A nanobody designed against an ArsR family transcriptional regulator from Halodesulfovibrio

Target: MTTHKLPLKMSIAQIFTDQAPRTKHHVFVELKSSYGTEKQFTRDTIENHLMSLKAVGILKAEEARLTARNELVQAYVITSFGLSKLASKLN

Starting nanobody (both chains numbered sequentially): DVQLQASGGGSVQAGGSLRLSCVASQNLSPKTVWGWYRQVPGSQRERVALIVVGYTNYAGSVEGRFTISRDNAKNSIYLQMNNLKPEDSAVYYCRAQYGIAYWGQGTQVTVSS

Co-folded model of the target and the binder:
């Protein structure tokens, strides 16, 4: 009744408010319980949102990381601008 | 369902101090964005302060006098209010946002000249 989940993009952004760096795979795992049955919930869609958040300056790129399968994946972290913007929007 | 309980309001003379507390009924994520708001009858609620990990922000009218803080172990935030002025008199509310927004009941602060 009073429970509305955030749009996926906003939920992705809020993951980064602890200022820890994360890849699309970390985001997928963290949000799966809340969004896992939704059609849009894919690693590709998540990465598109991460790139969009980077493009507007909410996130910045961090050092790319190798997975256990030798996949090179981009890590992201929230910027000072992103923290202030997102915190104000969420609260 | 999460409930927030604000407390610590009261009456104080100008120049005095008060400390407000807001406790959540269950553990909230460290990614939660918390805020303190205040409202005078007939006016809109005004955000006074907000806090999330490593970041705080204040309304210009209270900067330097008020300090928001968070204690994750106690599921609580605080507002230390120093050098209080009559203009600070209001009902103060806490708010927490992680996926869903929760509001506390207000606590009255009254500052007399």

All structures and effects described here come from a prediction model and may not hold for real binding.

1. Y55→L + I100→S came out behind the starting nanobody, which remained the template (the best design so far). Y55 in CDR2 had rested on helical L83, S84 and A87 of the target, and I100 in CDR3 on the target's T3. With both side chains reduced, the candidate could not be placed reliably, and neither change could be blamed individually.

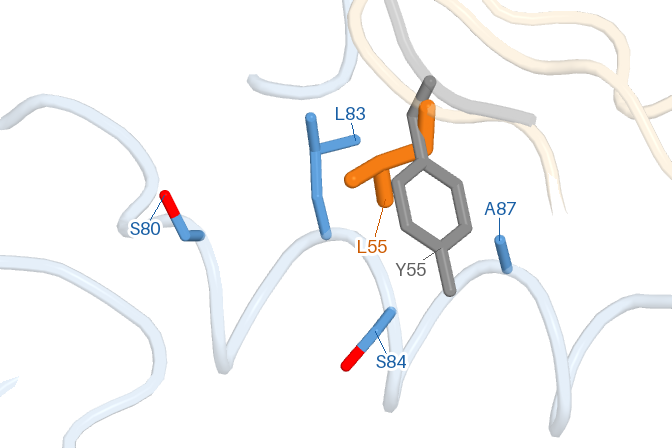
Y55→L overlaid on the earlier pose near target L83, S84 and A87, with the old side chain gray, the new one orange and target residues blue. These views use one predicted model apiece and draw its polar contacts as dashes; a bond that most other predictions lack is treated as absent in the text.

2. Y55→H alone fell behind in the prediction and was dropped. Again the model settled on no dependable binding mode. Histidine is smaller and more polar than tyrosine, and probably covered the largely nonpolar patch at target L83, S84 and A87 less well.

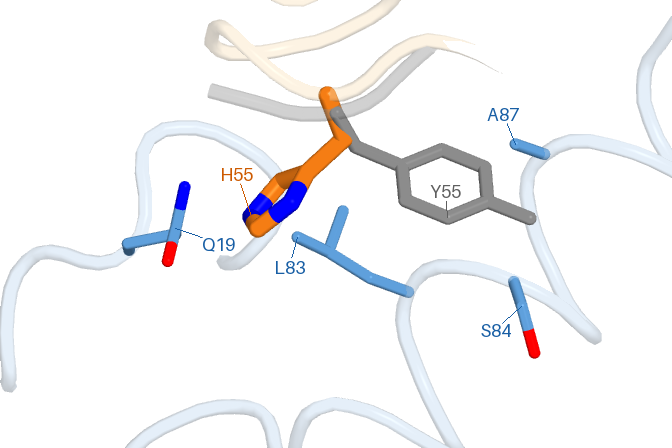
Y55→H overlaid on the earlier pose, with target Q19, L83, S84 and A87.

3. With Y98→G, the candidate trailed the template and was set aside. This CDR3 tyrosine had lain against target Q14, and without it the placement of the nanobody became uncertain. Glycine both removes the ring and loosens the backbone, and either could have mattered.

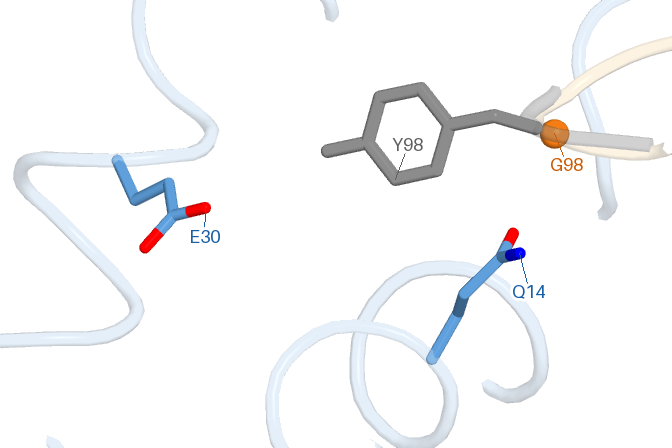
Y98→G overlaid on the earlier pose, with target Q14 and E30.

4. G99→V came out ahead in the prediction and became the template. The CDR3 glycine had only grazed the target, whereas valine packed against target K5 and Y35 and formed a main-chain hydrogen bond with target L6. A small branched side chain probably filled vacant space and steadied the loop beside the target's N-terminal segment. Other contacts shifted, with binder K31 losing its backbone hydrogen bonds to target Q14 and T17.

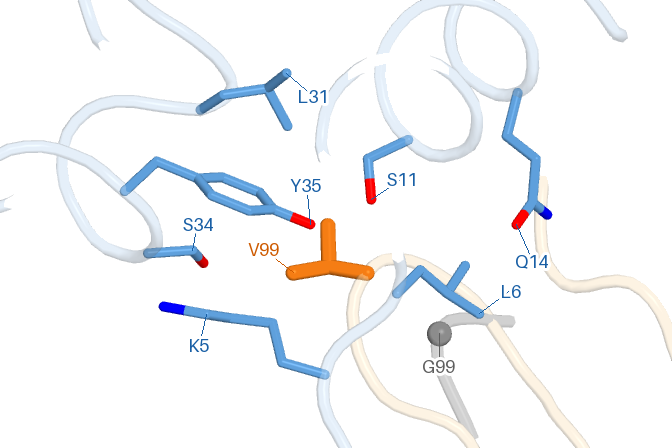
G99→V with target K5, L6, Q14 and Y35.

5. V52→L + G54→S + R95→K moved ahead of the template and replaced it. In CDR2, V52 had touched target T17, while the longer leucine also reached target L86 and A87. S54 stayed clear of the target, and K95 in CDR3 gave up the arginine's hydrogen bond to the backbone of target L90. Wider hydrophobic packing by the leucine was a plausible source of the gain, although it was not tested alone.

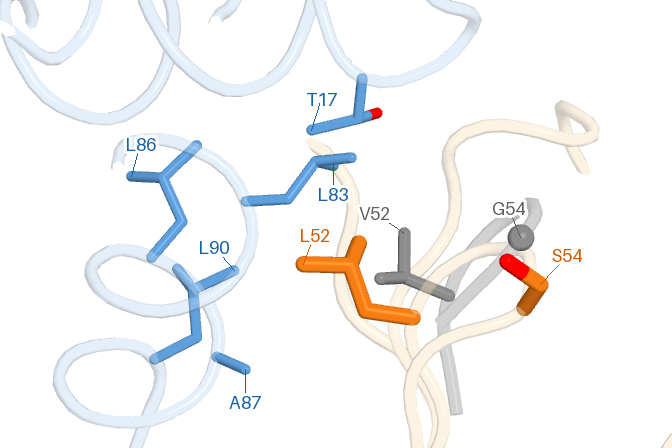
V52→L + G54→S with target T17, L86 and A87.

6. L50→Y + V53→L + Y55→H, all in CDR2, finished far behind and were discarded. Y50 kept the leucine's contact with target A87 and added target S88 and N91, while L53 met target T17 as valine had. However, H55 lost target S84, and binder L52 lost target L86. The histidine had already fared poorly alone, but the other changes may have shared in the setback.

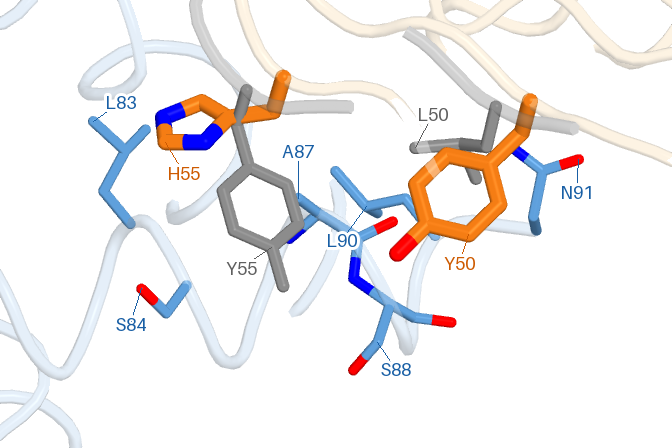
L50→Y + Y55→H with target S84, A87, S88 and N91.

7. V99→Y put the candidate far behind in the prediction, so valine stayed. Tyrosine preserved the main-chain bond to target L6 and the contact with target Y35, but exchanged target K5 for L31 and S34. The ring may have been too bulky for a space that suited valine, although the contacts alone did not explain so large a drop.

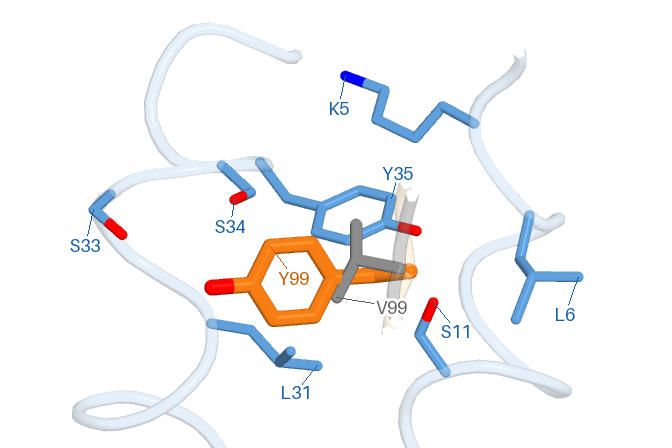
V99→Y with target K5, L6, L31, S34 and Y35.

8. K95→N came out behind and was not retained. The lysine had only brushed target N91, and asparagine made no lasting contact. Elsewhere, binder K31 lost a backbone bond to target Q14 and binder I100 left target T3, although binder A101 gained a main-chain bond to target H4. The effect was probably indirect, perhaps through the shape of CDR3.

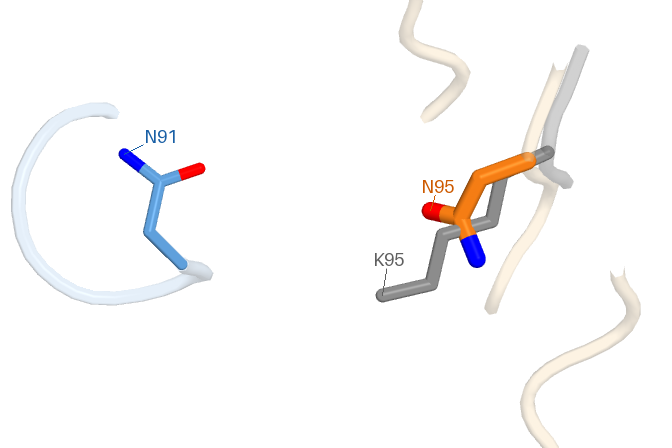
K95→N with target N91.

9. V33→T + I100→Q came out far ahead, giving a new template. In CDR1, threonine kept the valine's packing on target L90 and added a hydrogen bond to target Q14. Q100 scarcely reached the target, whereas isoleucine had lain against target T3 and K5. CDR2 also picked up target D18 and L83. Threonine offers a hydroxyl within a valine-like shape, which made it the likelier contributor, though the two changes were not separated.

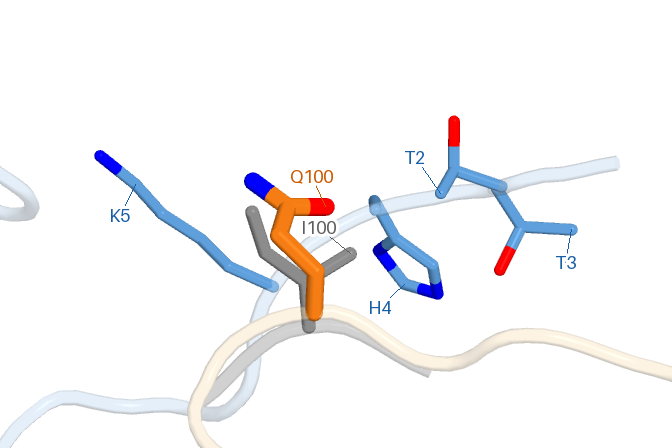
I100→Q with target T3, H4 and K5.

10. The prediction placed T33→N + L50→I far behind, and the template stood. Asparagine touched target Q14 and L90 but lacked the threonine's hydrogen bond, while isoleucine met target A87 just as leucine had. The missing bond was the visible difference, suggesting that geometry mattered as well as polarity, but a cost from isoleucine could not be excluded.

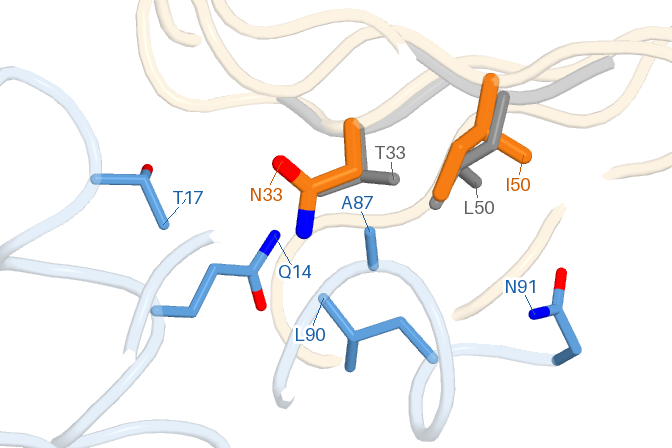
T33→N + L50→I with target Q14, A87 and L90.

11. A101→V + Y102→S, at the end of CDR3, fell behind and were left out. Alanine had barely reached the target, whereas valine packed on target H4 and L6 and formed a main-chain bond with that histidine. Neither residue at position 102 engaged the target, and binder Q97 shifted from target L6 to L90. These contacts offered no clear reason for the loss.

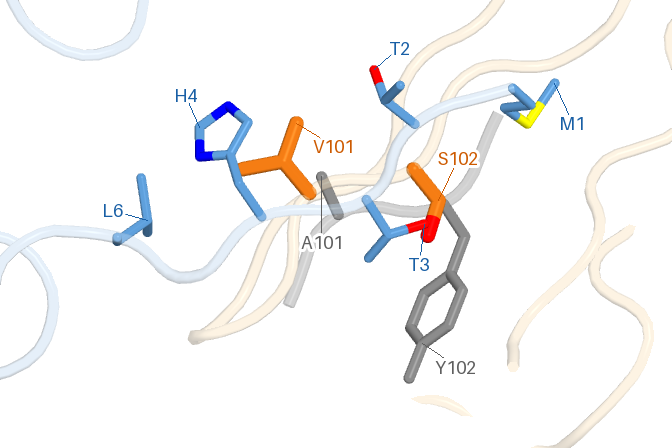
A101→V + Y102→S with target T3, H4 and L6.

12. T33→V + V53→G came out behind the template, which was kept. Valine still lay on target L90 but could not hydrogen bond to target Q14, and glycine gave up the packing of V53 on target T17 and D18. Either loss could have counted, and a new bond from binder S54 to target Q19 evidently did not compensate.

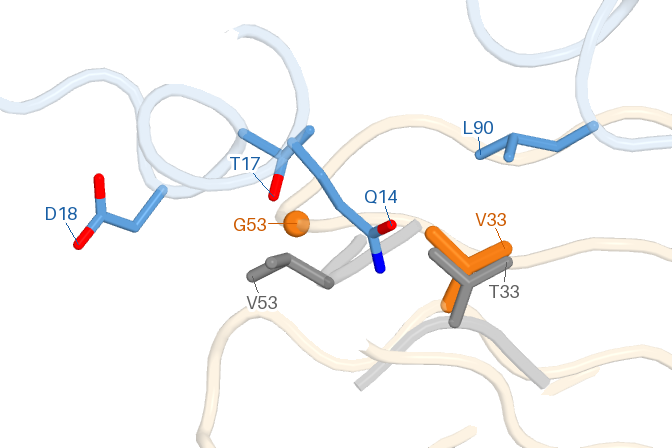
T33→V + V53→G with target Q14, T17, D18 and L90.

13. K31→S + V99→G ended far behind and were rejected. K31 in CDR1 had packed on target I15 and formed a salt bridge with target E30, while V99 had contacted target K5, S34 and Y35. Trimming both probably removed support from two loops at once, and no trustworthy arrangement of the complex emerged.

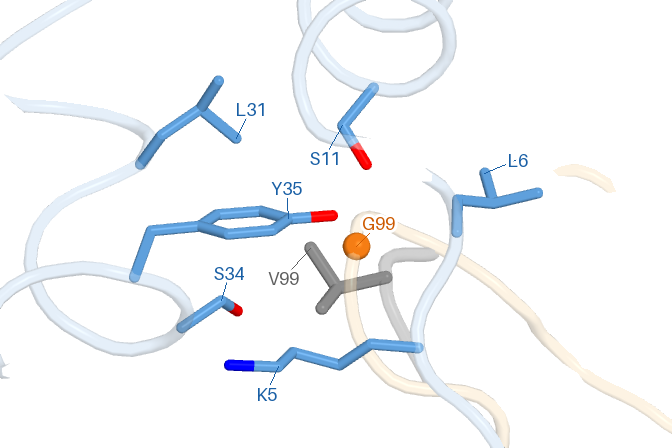
V99→G with target K5, L6, S34 and Y35.

14. V53→N + Y55→W came out about level with the template and were not adopted. Asparagine retained the valine's contacts with target T17 and D18, and tryptophan covered target L83, S84 and A87 as tyrosine had. Binder K95 and Q97 gained hydrogen bonds to the target backbone, while binder K31 lost its salt bridge. Position 55 thus appeared to tolerate another large aromatic ring.

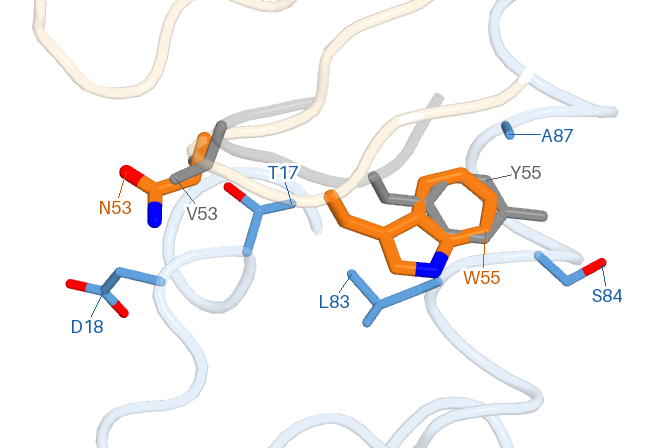
V53→N + Y55→W with target T17, D18, L83, S84 and A87.

15. K31→F + Q100→R pulled ahead in the prediction and became the template. The lysine had paired with target E30 but also sat near the positively charged target R22. Phenylalanine packed against both and against target I15, probably relieving repulsion at the price of the salt bridge. Unlike the loosely placed glutamine, R100 hydrogen bonded to the backbone of target T3 and packed on target K5. Either change could have supplied the gain.

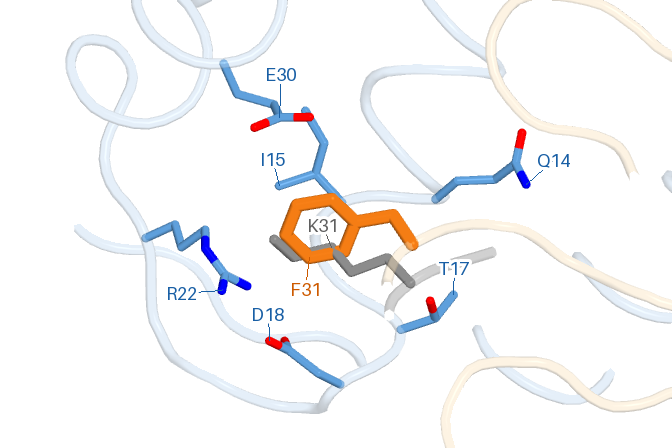
K31→F with target I15, R22 and E30.

16. F31→I + V99→G came out far behind, leaving the template unchanged. Isoleucine touched target I15 and D18 but no longer R22 or E30. Glycine kept the main-chain bond to target L6 yet lost the packing on target K5, S34 and Y35, and neighbouring binder Y98 lost its contacts with target Q14 and E30. The result was consistent with the earlier advantage of V99, though both changes may have contributed.

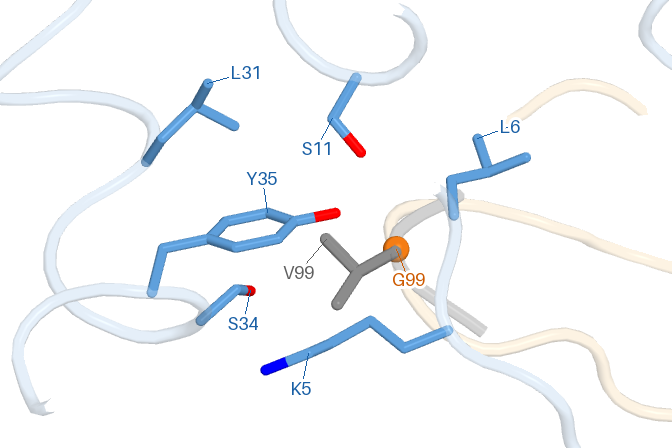
V99→G with target K5, L6, S34 and Y35.

The best design was candidate 15, which came out far ahead of the start with a confidently predicted interface. It carried K31→F + V33→T + V52→L + G54→S + R95→K + G99→V + I100→R.

Final nanobody: DVQLQASGGGSVQAGGSLRLSCVASQNLSPFTTWGWYRQVPGSQRERVALILVSYTNYAGSVEGRFTISRDNAKNSIYLQMNNLKPEDSAVYYCKAQYVRAYWGQGTQVTVSS

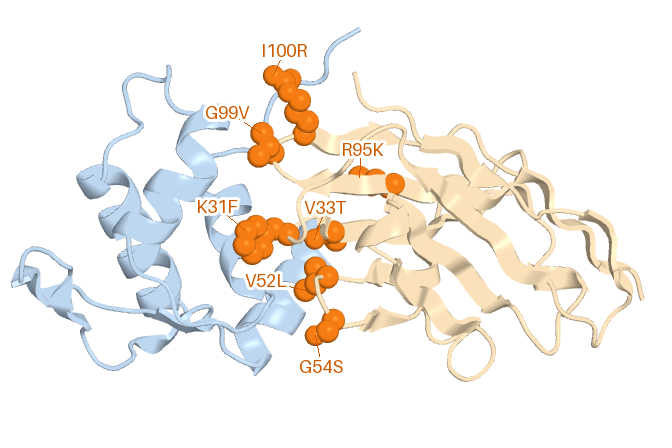
The final complex, with the target pale blue, the nanobody pale orange and side chains that differ from the start as orange spheres.

The predictions favored a binder that engaged this target with all three CDRs. In CDR3, single changes supported a compact valine at 99, beside target K5, L6 and Y35, and a tyrosine at 98, against target Q14. In CDR2, they favored a large aromatic residue at 55 over target L83, S84 and A87, accompanied in the best design by leucines at 50 and 52. On evidence from combined changes only, they also favored threonine at 33 to bond with target Q14, phenylalanine at 31 across target I15, R22 and E30, and arginine at 100 reaching the backbone of target T3. They argued against glycine at 98 or 99, tyrosine at 99, histidine at 55 and asparagine at 95, and against assuming that added contacts alone would strengthen predicted binding.